# Antibody swaps against ClpS

The target is the adaptor protein ClpS core domain-containing protein from Coscinodiscophyceae.

Target sequence (its residues carry no prefix below): MTLSAGPAVLDKPATKKEEKVDKEAKKESAGAKSKGWAVRLYNDPMNKREFVARCLTEVCGLNDGSAYQVMMAAHQFGRSVIGNYHLEMAELYRDQLTEHGLVVDMVPLDDE

Starting antibody Fv (H: heavy, L: light, each numbered sequentially): VH: QVQLVESGGGLIQPGGSLRLSCAASGFTFRLYDMSWVRQAPGKGLEWVSVIISGGRTYYADSVKGRFTISRDNSKNTLYLQMNSLRAEDTAVYYCARHAYSPFVLEYWGQGTLVTVSS VL: QSALTQPPSASGSPGQSVTISCTGTSSDVRYLNFVSWYQQHPGKAPKLMIYEVTERPSGVPDRFSGSKSGNTASLTVSGLQAEDEADYYCSSRGNGKGSIVFGGGTKLTVL

The two are predicted to dock like this:
């Protein structure tokens, strides 16, 4: 029993030399699929650090080291990127983290 | 231009039901969280409910169980179904679009008045 | 009873600066990381003036500024103008998931 809904993390968009493929704009999915979204964690004193790190591991599949680093960066700098995902996965992770009481948003990544 | 236009307000007796609508334009509706905020005459702002872009909903304790927020992304429309209305629900109801930043209401409609009175 | 306390009124003369406070209760919103400020003229919808404590949306003049210290956020309106006369509300995250809480509002009068 391993990963459920494994995270659909985008490969480095920095090298998306091609994705244009899809601009073929197929109906509703085309634009959404050609963009990635950053899901971001905000520092929130109502949540204990260990709880935050555990949510990142359980919801987003981060390993313990990465979850800790994301949580600590949010604590230190106010906000930290959890990961970059396709729209549907970003929405799912944001919804699930919000239901656990974390403060998260998602923003579109720039092209390039 | 972002525009939000509420409708459906009016006079209703206590215990009645009313559905508010908010027609949205000028942005990609499905990507934004949307809230209802109300303001009783002469009083301050009170957040009522939010629907997150992924569909999850949350409510203020004062309306939980009586109000239902929903959206139809194909019509760019936000709804608030209000049941079991009480006199203290009398207010102007605003539709608001969130920013991506959490807890930020970036654009507001001009509101629709709901009066609950015998 | 709001978790955010504002003075009910504030006043200043044209050209002066006025600061409106927004104080969180110690139990639930000690850190005011999510403070926004809204301006509301009579009969009109609120307008976002400041978010994330200090950030201004596009189109809001830089004479509106936000800050915080301890458990109090502040909106400062410098170079006060007649059209700044309005009600001002702070907001932050509330106690429930997804919730927003507003302060009680401050009526700013330009003398």
């Amino acid at each position: 029993m391993t990963l459920s809904a494994g995270p659909a993390v985008l490969d480095k968009p920095a090298t998306k030399k091609e994705e244009k493929v899809d601009k073929e704009a197929k109906k509703e999915s085309a634009g959404a699929k050609s963009k990635g979204w950053a899901v971001r964690l905000y520092n929130d004193p109502m949540n204990k650090r260990e709880f935050v790190a555990r949510c990142l591991t359980e919801v987003c599949g981060l390993n313990d080291g990465s979850a800790y680093q994301v949580m600590m960066a949010a604590h230190q700098f106010g906000r930290s990127v959890i990961g970059n995902y396709h729209l549907e996965m970003a929405e799912l992770y944001r919804d699930q983290l919000t239901e656990h009481g974390l403060v998260v948003d998602m923003v579109p990544l720039d092209d390039e | 231009q972002v525009q939000l236009v509420e409708s459906g307000g009016g006079l209703i007796q206590p215990g009645g039901s009313l559905r508010l609508s908010c027609a949205a334009s000028g942005f990609t509706f499905r990507l934004y969280d949307m809230s209802w905020v109300r303001q009783a005459p002469g009083k301050g702002l009170e957040w009522v409910s939010v629907i997150i872009s992924g569909g999850r909903t949350y409510y203020a304790d004062s309306v939980k169980g009586r109000f239902t927020i929903s959206r139809d992304n194909s019509k760019n429309t936000l709804y608030l179904q209000m049941n079991s209305l009480r006199a203290e629900d009398t207010a102007v109801y605003y539709c608001a679009r969130h920013a991506y930043s959490p807890f930020v209401l970036e654009y507001w409609g001009q509101g629709t008045l709901v009066t609950v009175s015998s | 009873q709001s978790a955010l306390t504002q003075p009910p009124s504030a006043s200043g003369s044209p050209g002066q600066s006025v600061t409106i406070s927004c104080t969180g209760t110690s139990s639930d919103v000690r850190y005011l990381n999510f403070v926004s400020w809204y301006q509301q003229h009579p009969g009109k919808a609120p307008k976002l003036m400041i978010y994330e404590v200090t950030e201004r949306p596009s189109g809001v003049p830089d004479r509106f500024s936000g800050s915080k210290s301890g458990n109090t956020a502040s909106l400062t309106v410098s170079g006060l103008q007649a059209e700044d006369e309005a009600d001002y509300y702070c907001s932050s995250r509330g106690n429930g998931k997804g919730s927003i809480v507003f302060g009680g509002g401050t009526k700013l009068t330009v003398l």

All structures and outcomes here are computed predictions, not laboratory measurements.

## CDR-H2 and the light-chain loops

Trial 1. What happens when H:I52V in CDR-H2 is combined with L:D28E in CDR-L1?

Prediction: The pair is predicted to be highly damaging, so the starting design remains the incumbent, the best so far. H:Val52, like the isoleucine before it, only grazes Arg94 and Asp95. L:Glu28 brushes Met46, whereas the aspartate has no lasting contact. H:Ser53 gains a hydrogen bond to Arg94, while L:Arg93 stops packing against Asp44 and Met46. These small changes do not clearly explain the drop, and this trial cannot separate the swaps.

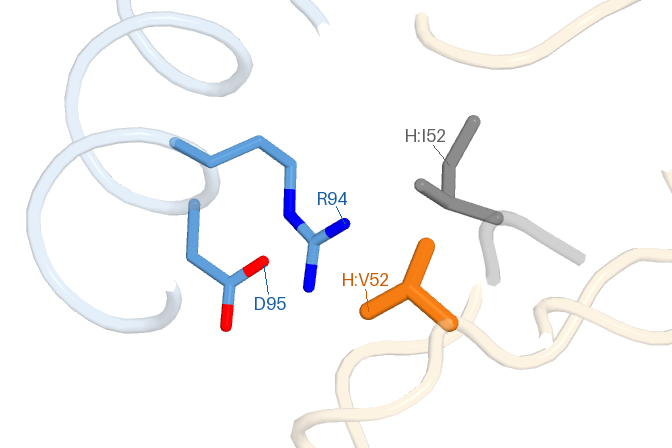
H:I52V beside Arg94 and Asp95, with the old side chain in gray, the new one in orange and target residues in blue. Dashes in these pictures mark polar contacts in a single prediction; some don't hold up in repeat predictions, and the text doesn't count them.

Trial 2. How does the design fare with L:F34Q in CDR-L1 and L:R93Y in CDR-L3?

Prediction: It is expected to be a much weaker binder, and both swaps are dropped. In the incumbent, L:Phe34 rests against Tyr42 and Val103, while L:Arg93 lies along Asp44 and Met46 and forms a salt bridge with Asp44. The variant has no reliable pose, so its contacts are unknown. Losing either an aromatic ring on a nonpolar patch or a complementary charge could be responsible.

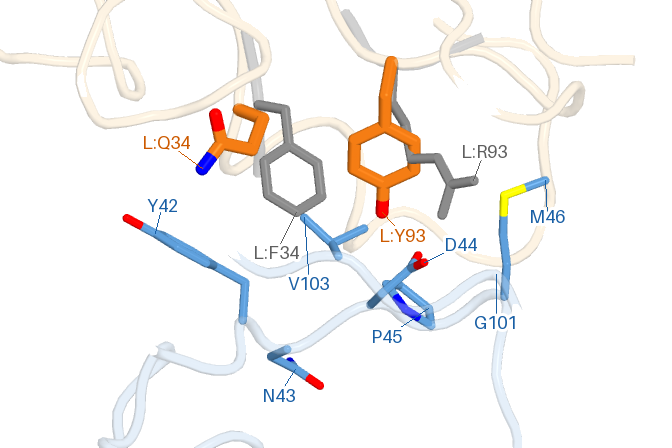
L:R93Y and L:F34Q overlaid on the earlier pose, near Tyr42, Asp44, Met46 and Val103.

Trial 3. What does L:D28E do by itself?

Prediction: Alone, it is predicted to be severely damaging and is discarded. L:Asp28 has no consistent target contact, yet adding one methylene leaves the complex without a dependable pose. Contacts offer no explanation, though the aspartate may help shape CDR-L1. This swap could account for the first trial's result, which leaves the effect of H:Val52 unresolved.

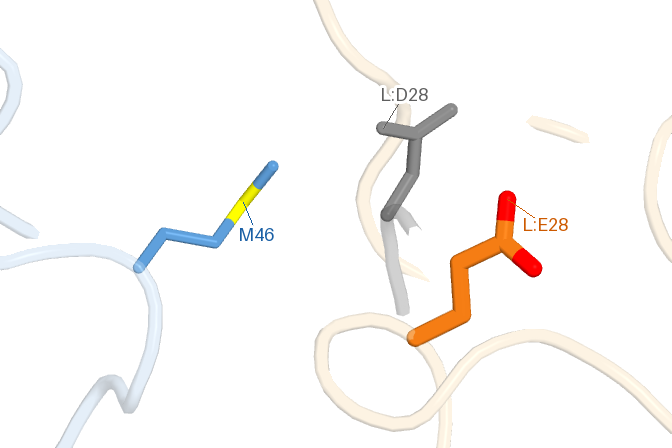
L:D28E overlaid on the earlier pose, with Met46 drawn.

## The heavy-chain loops

Trial 4. What follows from H:S101N in CDR-H3?

Prediction: A far weaker binder is expected, and the serine stays. Both serine and asparagine make only glancing contact with Tyr42 and Asp105, but the pose shifts. H:Tyr100 gains packing against Asp105, while H:Pro102 and L:Phe34 both lose Tyr42, and H:Tyr58 loses Thr98. The larger side chain may fit poorly here, displacing neighbors that contribute more.

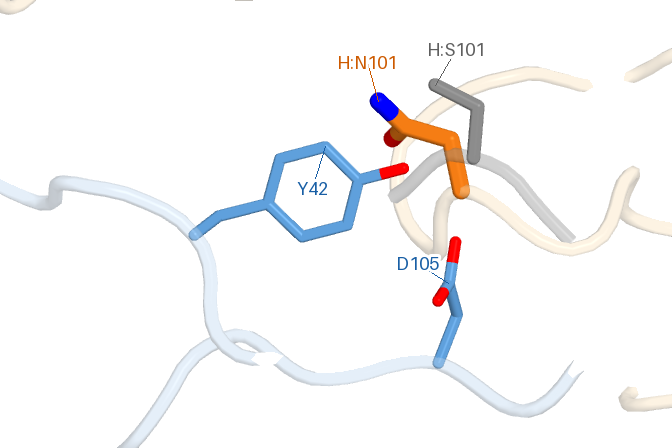
H:S101N beside Tyr42 and Asp105, with the old binder superimposed on the new pose.

Trial 5. What is the effect of H:R56F in CDR-H2?

Prediction: This swap is predicted to be very damaging and is not kept. H:Arg56 lies against Glu99 and forms a salt bridge with it; with phenylalanine, no trustworthy pose emerges. A nonpolar ring cannot pair with a carboxylate, so this acidic stretch of helix probably favors a positive partner.

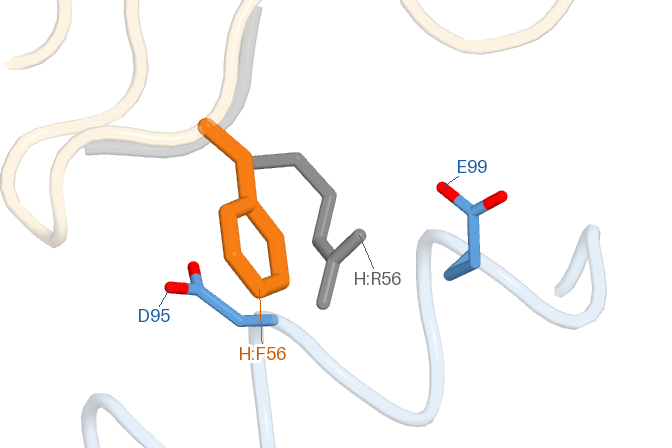
H:R56F overlaid on the earlier pose, near Asp95 and Glu99.

Trial 6. How does H:I52Y in CDR-H2 compare with the incumbent?

Prediction: It is predicted to be advantageous and becomes the new incumbent. Where isoleucine only skims Arg94 and Asp95, H:Tyr52 packs against Arg94 and Thr98. Next door, H:Ser53 gains hydrogen bonds to Glu91 and Arg94. L:Arg30 picks up Met46, although L:Arg93 loses its packing with Asp44 and Met46. The long, flat ring probably reaches a helical surface that smaller side chains leave uncovered.

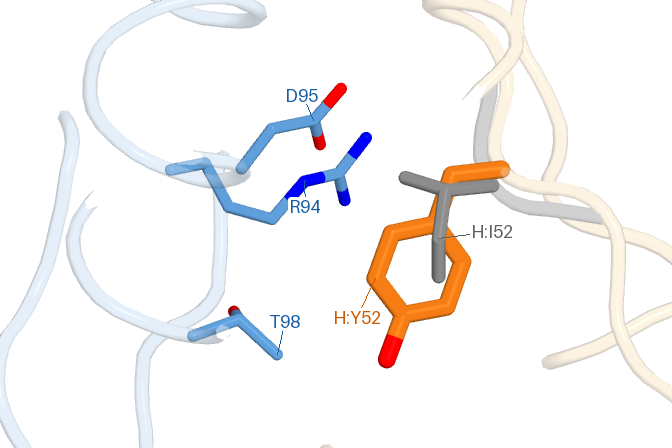
H:I52Y with Arg94, Asp95 and Thr98, the old binder superimposed on the new pose.

Trial 7. With H:Tyr52 in place, what comes of H:S53A in CDR-H2 plus H:Y100F in CDR-H3?

Prediction: The variant is expected to be a much weaker binder, leaving the incumbent unchanged. Each swap removes a hydroxyl, and together they yield no reliable pose. Alanine cannot supply the side-chain hydrogen bonding that H:Ser53 offers Glu91 and Arg94. Phenylalanine retains the ring that H:Tyr100 sets against Trp37, Val107 and Pro108. That makes the serine a plausible cause, but neither swap is tested alone.

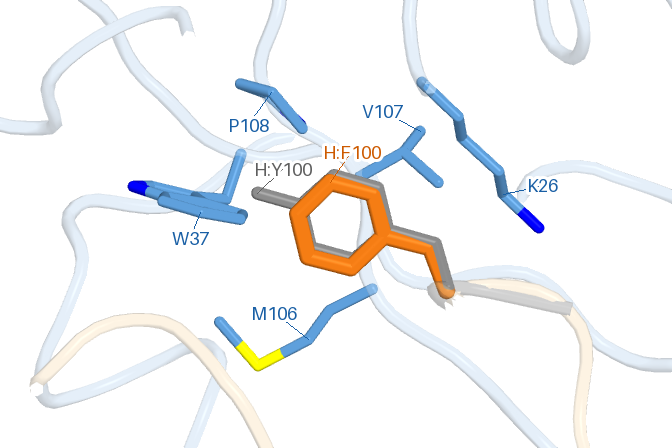
H:Y100F overlaid on the earlier pose, with Lys26, Trp37, Met106, Val107 and Pro108.

## Around CDR-L2 and across the heavy chain

Trial 8. What does L:S58Q in CDR-L2 do?

Prediction: The swap is predicted to be tolerated, with essentially no change, and the incumbent stands. Neither serine nor glutamine makes lasting contact with the target. One polar side chain replaces another away from the interface, which probably explains the indifference.

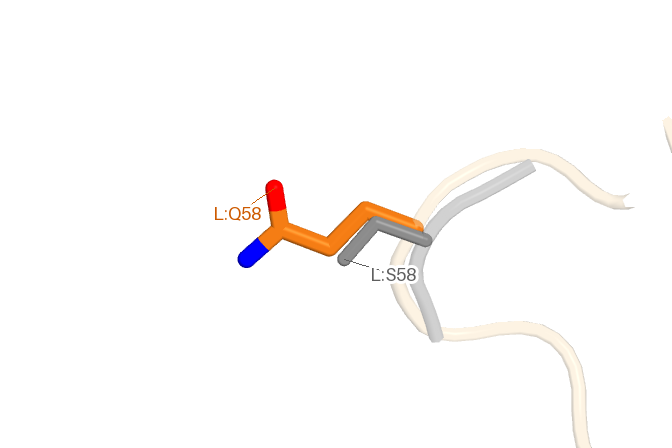
L:S58Q, with no target residue near enough to draw.

Trial 9. What happens with H:Y58N in CDR-H2 and L:E52D in CDR-L2?

Prediction: Together they are predicted to be strongly damaging, and neither is carried forward. H:Tyr58 packs against Thr98 and hydrogen-bonds to Glu99, while L:Glu52 forms a salt bridge with Lys23 in the incumbent. Neither replacement holds a steady contact. The pose also moves, and H:Tyr52 loses Thr98. Both new side chains may be too short to reach their partners, though their shares of the loss are unknown.

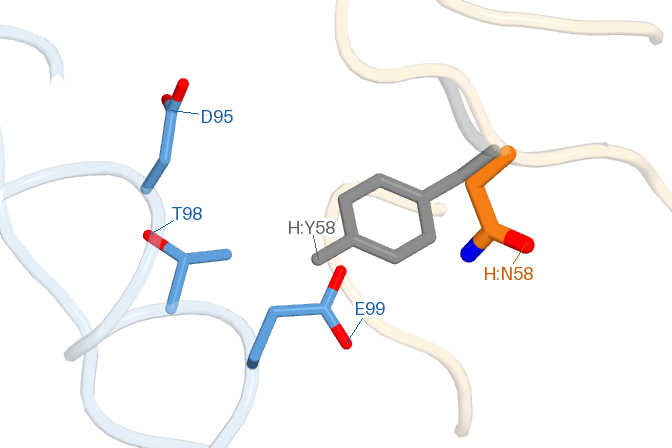
H:Y58N with Asp95, Thr98 and Glu99.

Trial 10. How do H:R56N in CDR-H2 and H:Y100D in CDR-H3 fare together?

Prediction: Expect a far weaker binder; the incumbent holds. H:Asn56 keeps the packing that arginine makes with Asp95 and adds a hydrogen bond to that residue's backbone, but the Glu99 salt bridge disappears. H:Asp100 retains only Val107, giving up Trp37 and Pro108. The pose shifts, and L:Arg30 leaves Met46. Either the lost charge pair or a short carboxylate on a nonpolar patch could explain the result.

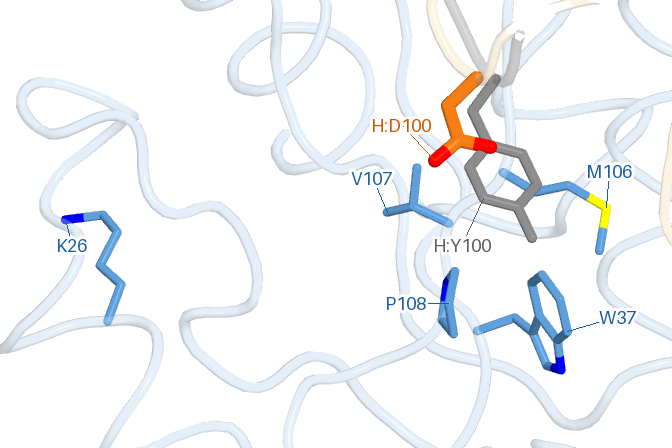
H:Y100D with Lys26, Trp37, Met106, Val107 and Pro108.

Trial 11. What is the effect of L:Y51D, in the framework beside CDR-L2?

Prediction: It is predicted to be tolerated, about level with the incumbent, and is not adopted. Neither residue engages the target consistently, which may be why so large a chemical change matters little. The pose does shift: H:Tyr58 gains a hydrogen bond to the Glu99 backbone, and L:Arg30 loses Met46. Movement alone therefore need not signal harm.

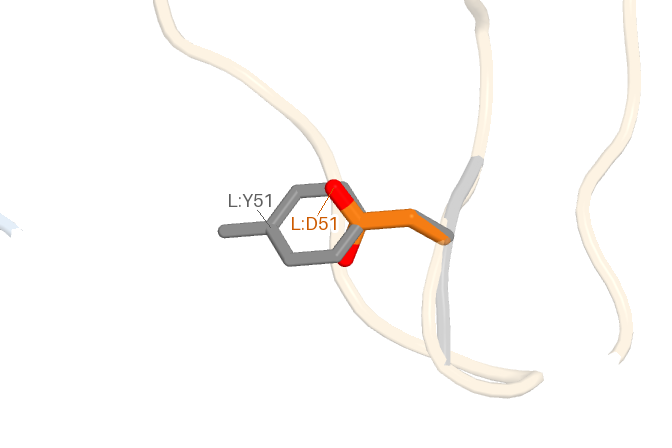
L:Y51D with the old binder superimposed on the new pose and no target residue in drawing range.

## The target's helical face and strands

Trial 12. What follows from H:Y52N in CDR-H2?

Prediction: This is expected to be a much weaker binder, so the tyrosine stays. H:Asn52 still packs against Arg94 and adds a hydrogen bond to Asp95, but it no longer covers Thr98. H:Arg30 also loses its salt bridge with Glu91. As the comparison with isoleucine suggests, reach and a broad surface seem to matter here, and one new hydrogen bond does not compensate.

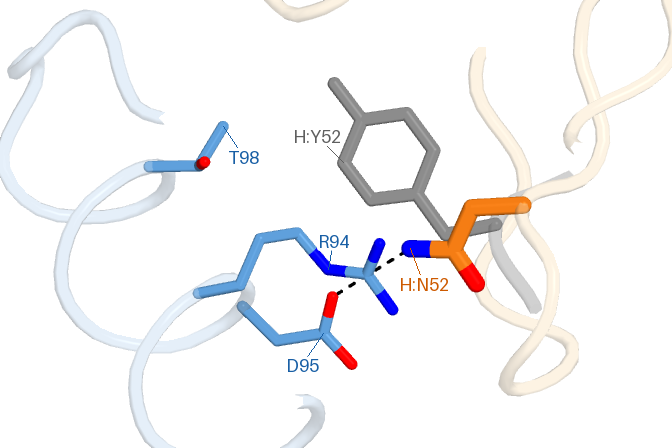
H:Y52N with Arg94, Asp95 and Thr98.

Trial 13. What comes of H:T28S in CDR-H1 together with H:P102K in CDR-H3?

Prediction: The combination is predicted to be heavily damaging and is set aside. H:Thr28 has no regular target contact, whereas H:Pro102 nestles against Tyr42, Val103 and Asp105. The variant cannot be placed with confidence. A long, charged lysine may disturb both that fit and the loop shape that proline imposes. Still, the mild-looking H:T28S cannot be cleared, given what L:D28E does without an initial contact.

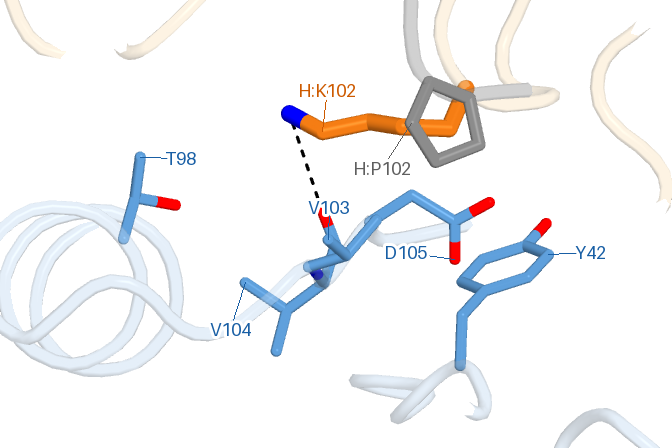
H:P102K with Tyr42, Thr98, Val103, Val104 and Asp105.

Trial 14. How does the design respond to H:G54S in CDR-H2 and H:Y100R in CDR-H3?

Prediction: It is expected to be a stronger binder and takes over as the incumbent. Glycine only grazes Glu91, Arg94 and Asp95, whereas H:Ser54 packs against Glu91 and hydrogen-bonds to Asp95. H:Arg100 preserves the tyrosine's packing with Trp37, Val107 and Pro108, probably through its long aliphatic stem, and adds a backbone hydrogen bond to Arg40. The pose shifts, and L:Arg30 gains Pro45. Both swaps add contacts, so neither can claim the credit alone.

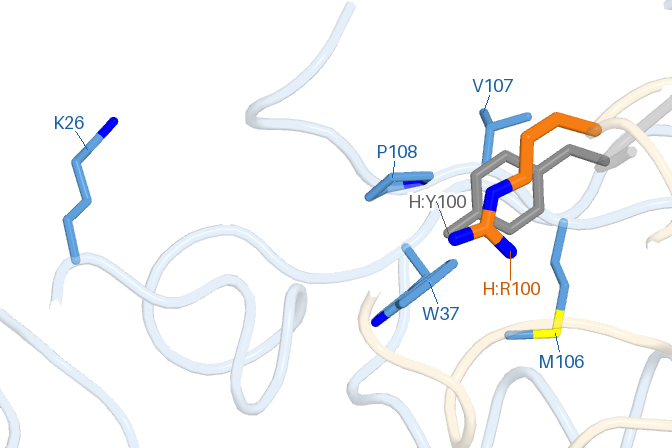
H:Y100R with Lys26, Trp37, Met106, Val107 and Pro108.

## What ClpS wants from a binder

The best design overall carries H:I52Y, H:G54S and H:Y100R. It has a confidently modelled interface and is predicted to be a far stronger binder than the start.

Final sequence: VH: QVQLVESGGGLIQPGGSLRLSCAASGFTFRLYDMSWVRQAPGKGLEWVSVIYSSGRTYYADSVKGRFTISRDNSKNTLYLQMNSLRAEDTAVYYCARHARSPFVLEYWGQGTLVTVSS VL: QSALTQPPSASGSPGQSVTISCTGTSSDVRYLNFVSWYQQHPGKAPKLMIYEVTERPSGVPDRFSGSKSGNTASLTVSGLQAEDEADYYCSSRGNGKGSIVFGGGTKLTVL

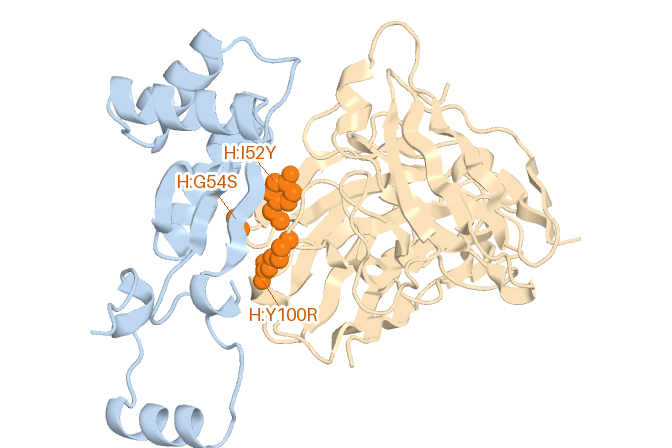
The final complex, with the target in pale blue, the binder in pale orange and side chains that differ from the start as orange spheres.

On the helical face, the predictions favor aromatic reach combined with matching polar groups. Single swaps support tyrosine at H:52, covering Arg94 and Thr98, and arginine at H:56, paired with Glu99. Less directly, the models favor small hydroxyl side chains at H:53 and H:54 for Glu91, Arg94 and Asp95, and tyrosine at H:58 for Thr98 and Glu99. The salt bridges from H:Asp33 to Arg94 and from L:Lys97 to Glu99 persist but are untested.

On the strands and loops, the predictions favor nonpolar packing. A long or aromatic side chain at H:100 covers Trp37, Val107 and Pro108, with H:Leu31 also meeting Trp37. H:Pro102 and L:Phe34 cover Tyr42 and Val103, H:Phe103 joins them on Val103, and L:Arg93 supplies a positive partner for Asp44.

The models argue against asparagine at H:52 or H:101, phenylalanine at H:56 and glutamate at L:28. Paired swaps also caution against shortening H:58 or H:100 and against replacing H:Ser53, H:Pro102, L:Phe34, L:Glu52 or L:Arg93. L:51 and L:58 accept the swaps tried, with no predicted gain.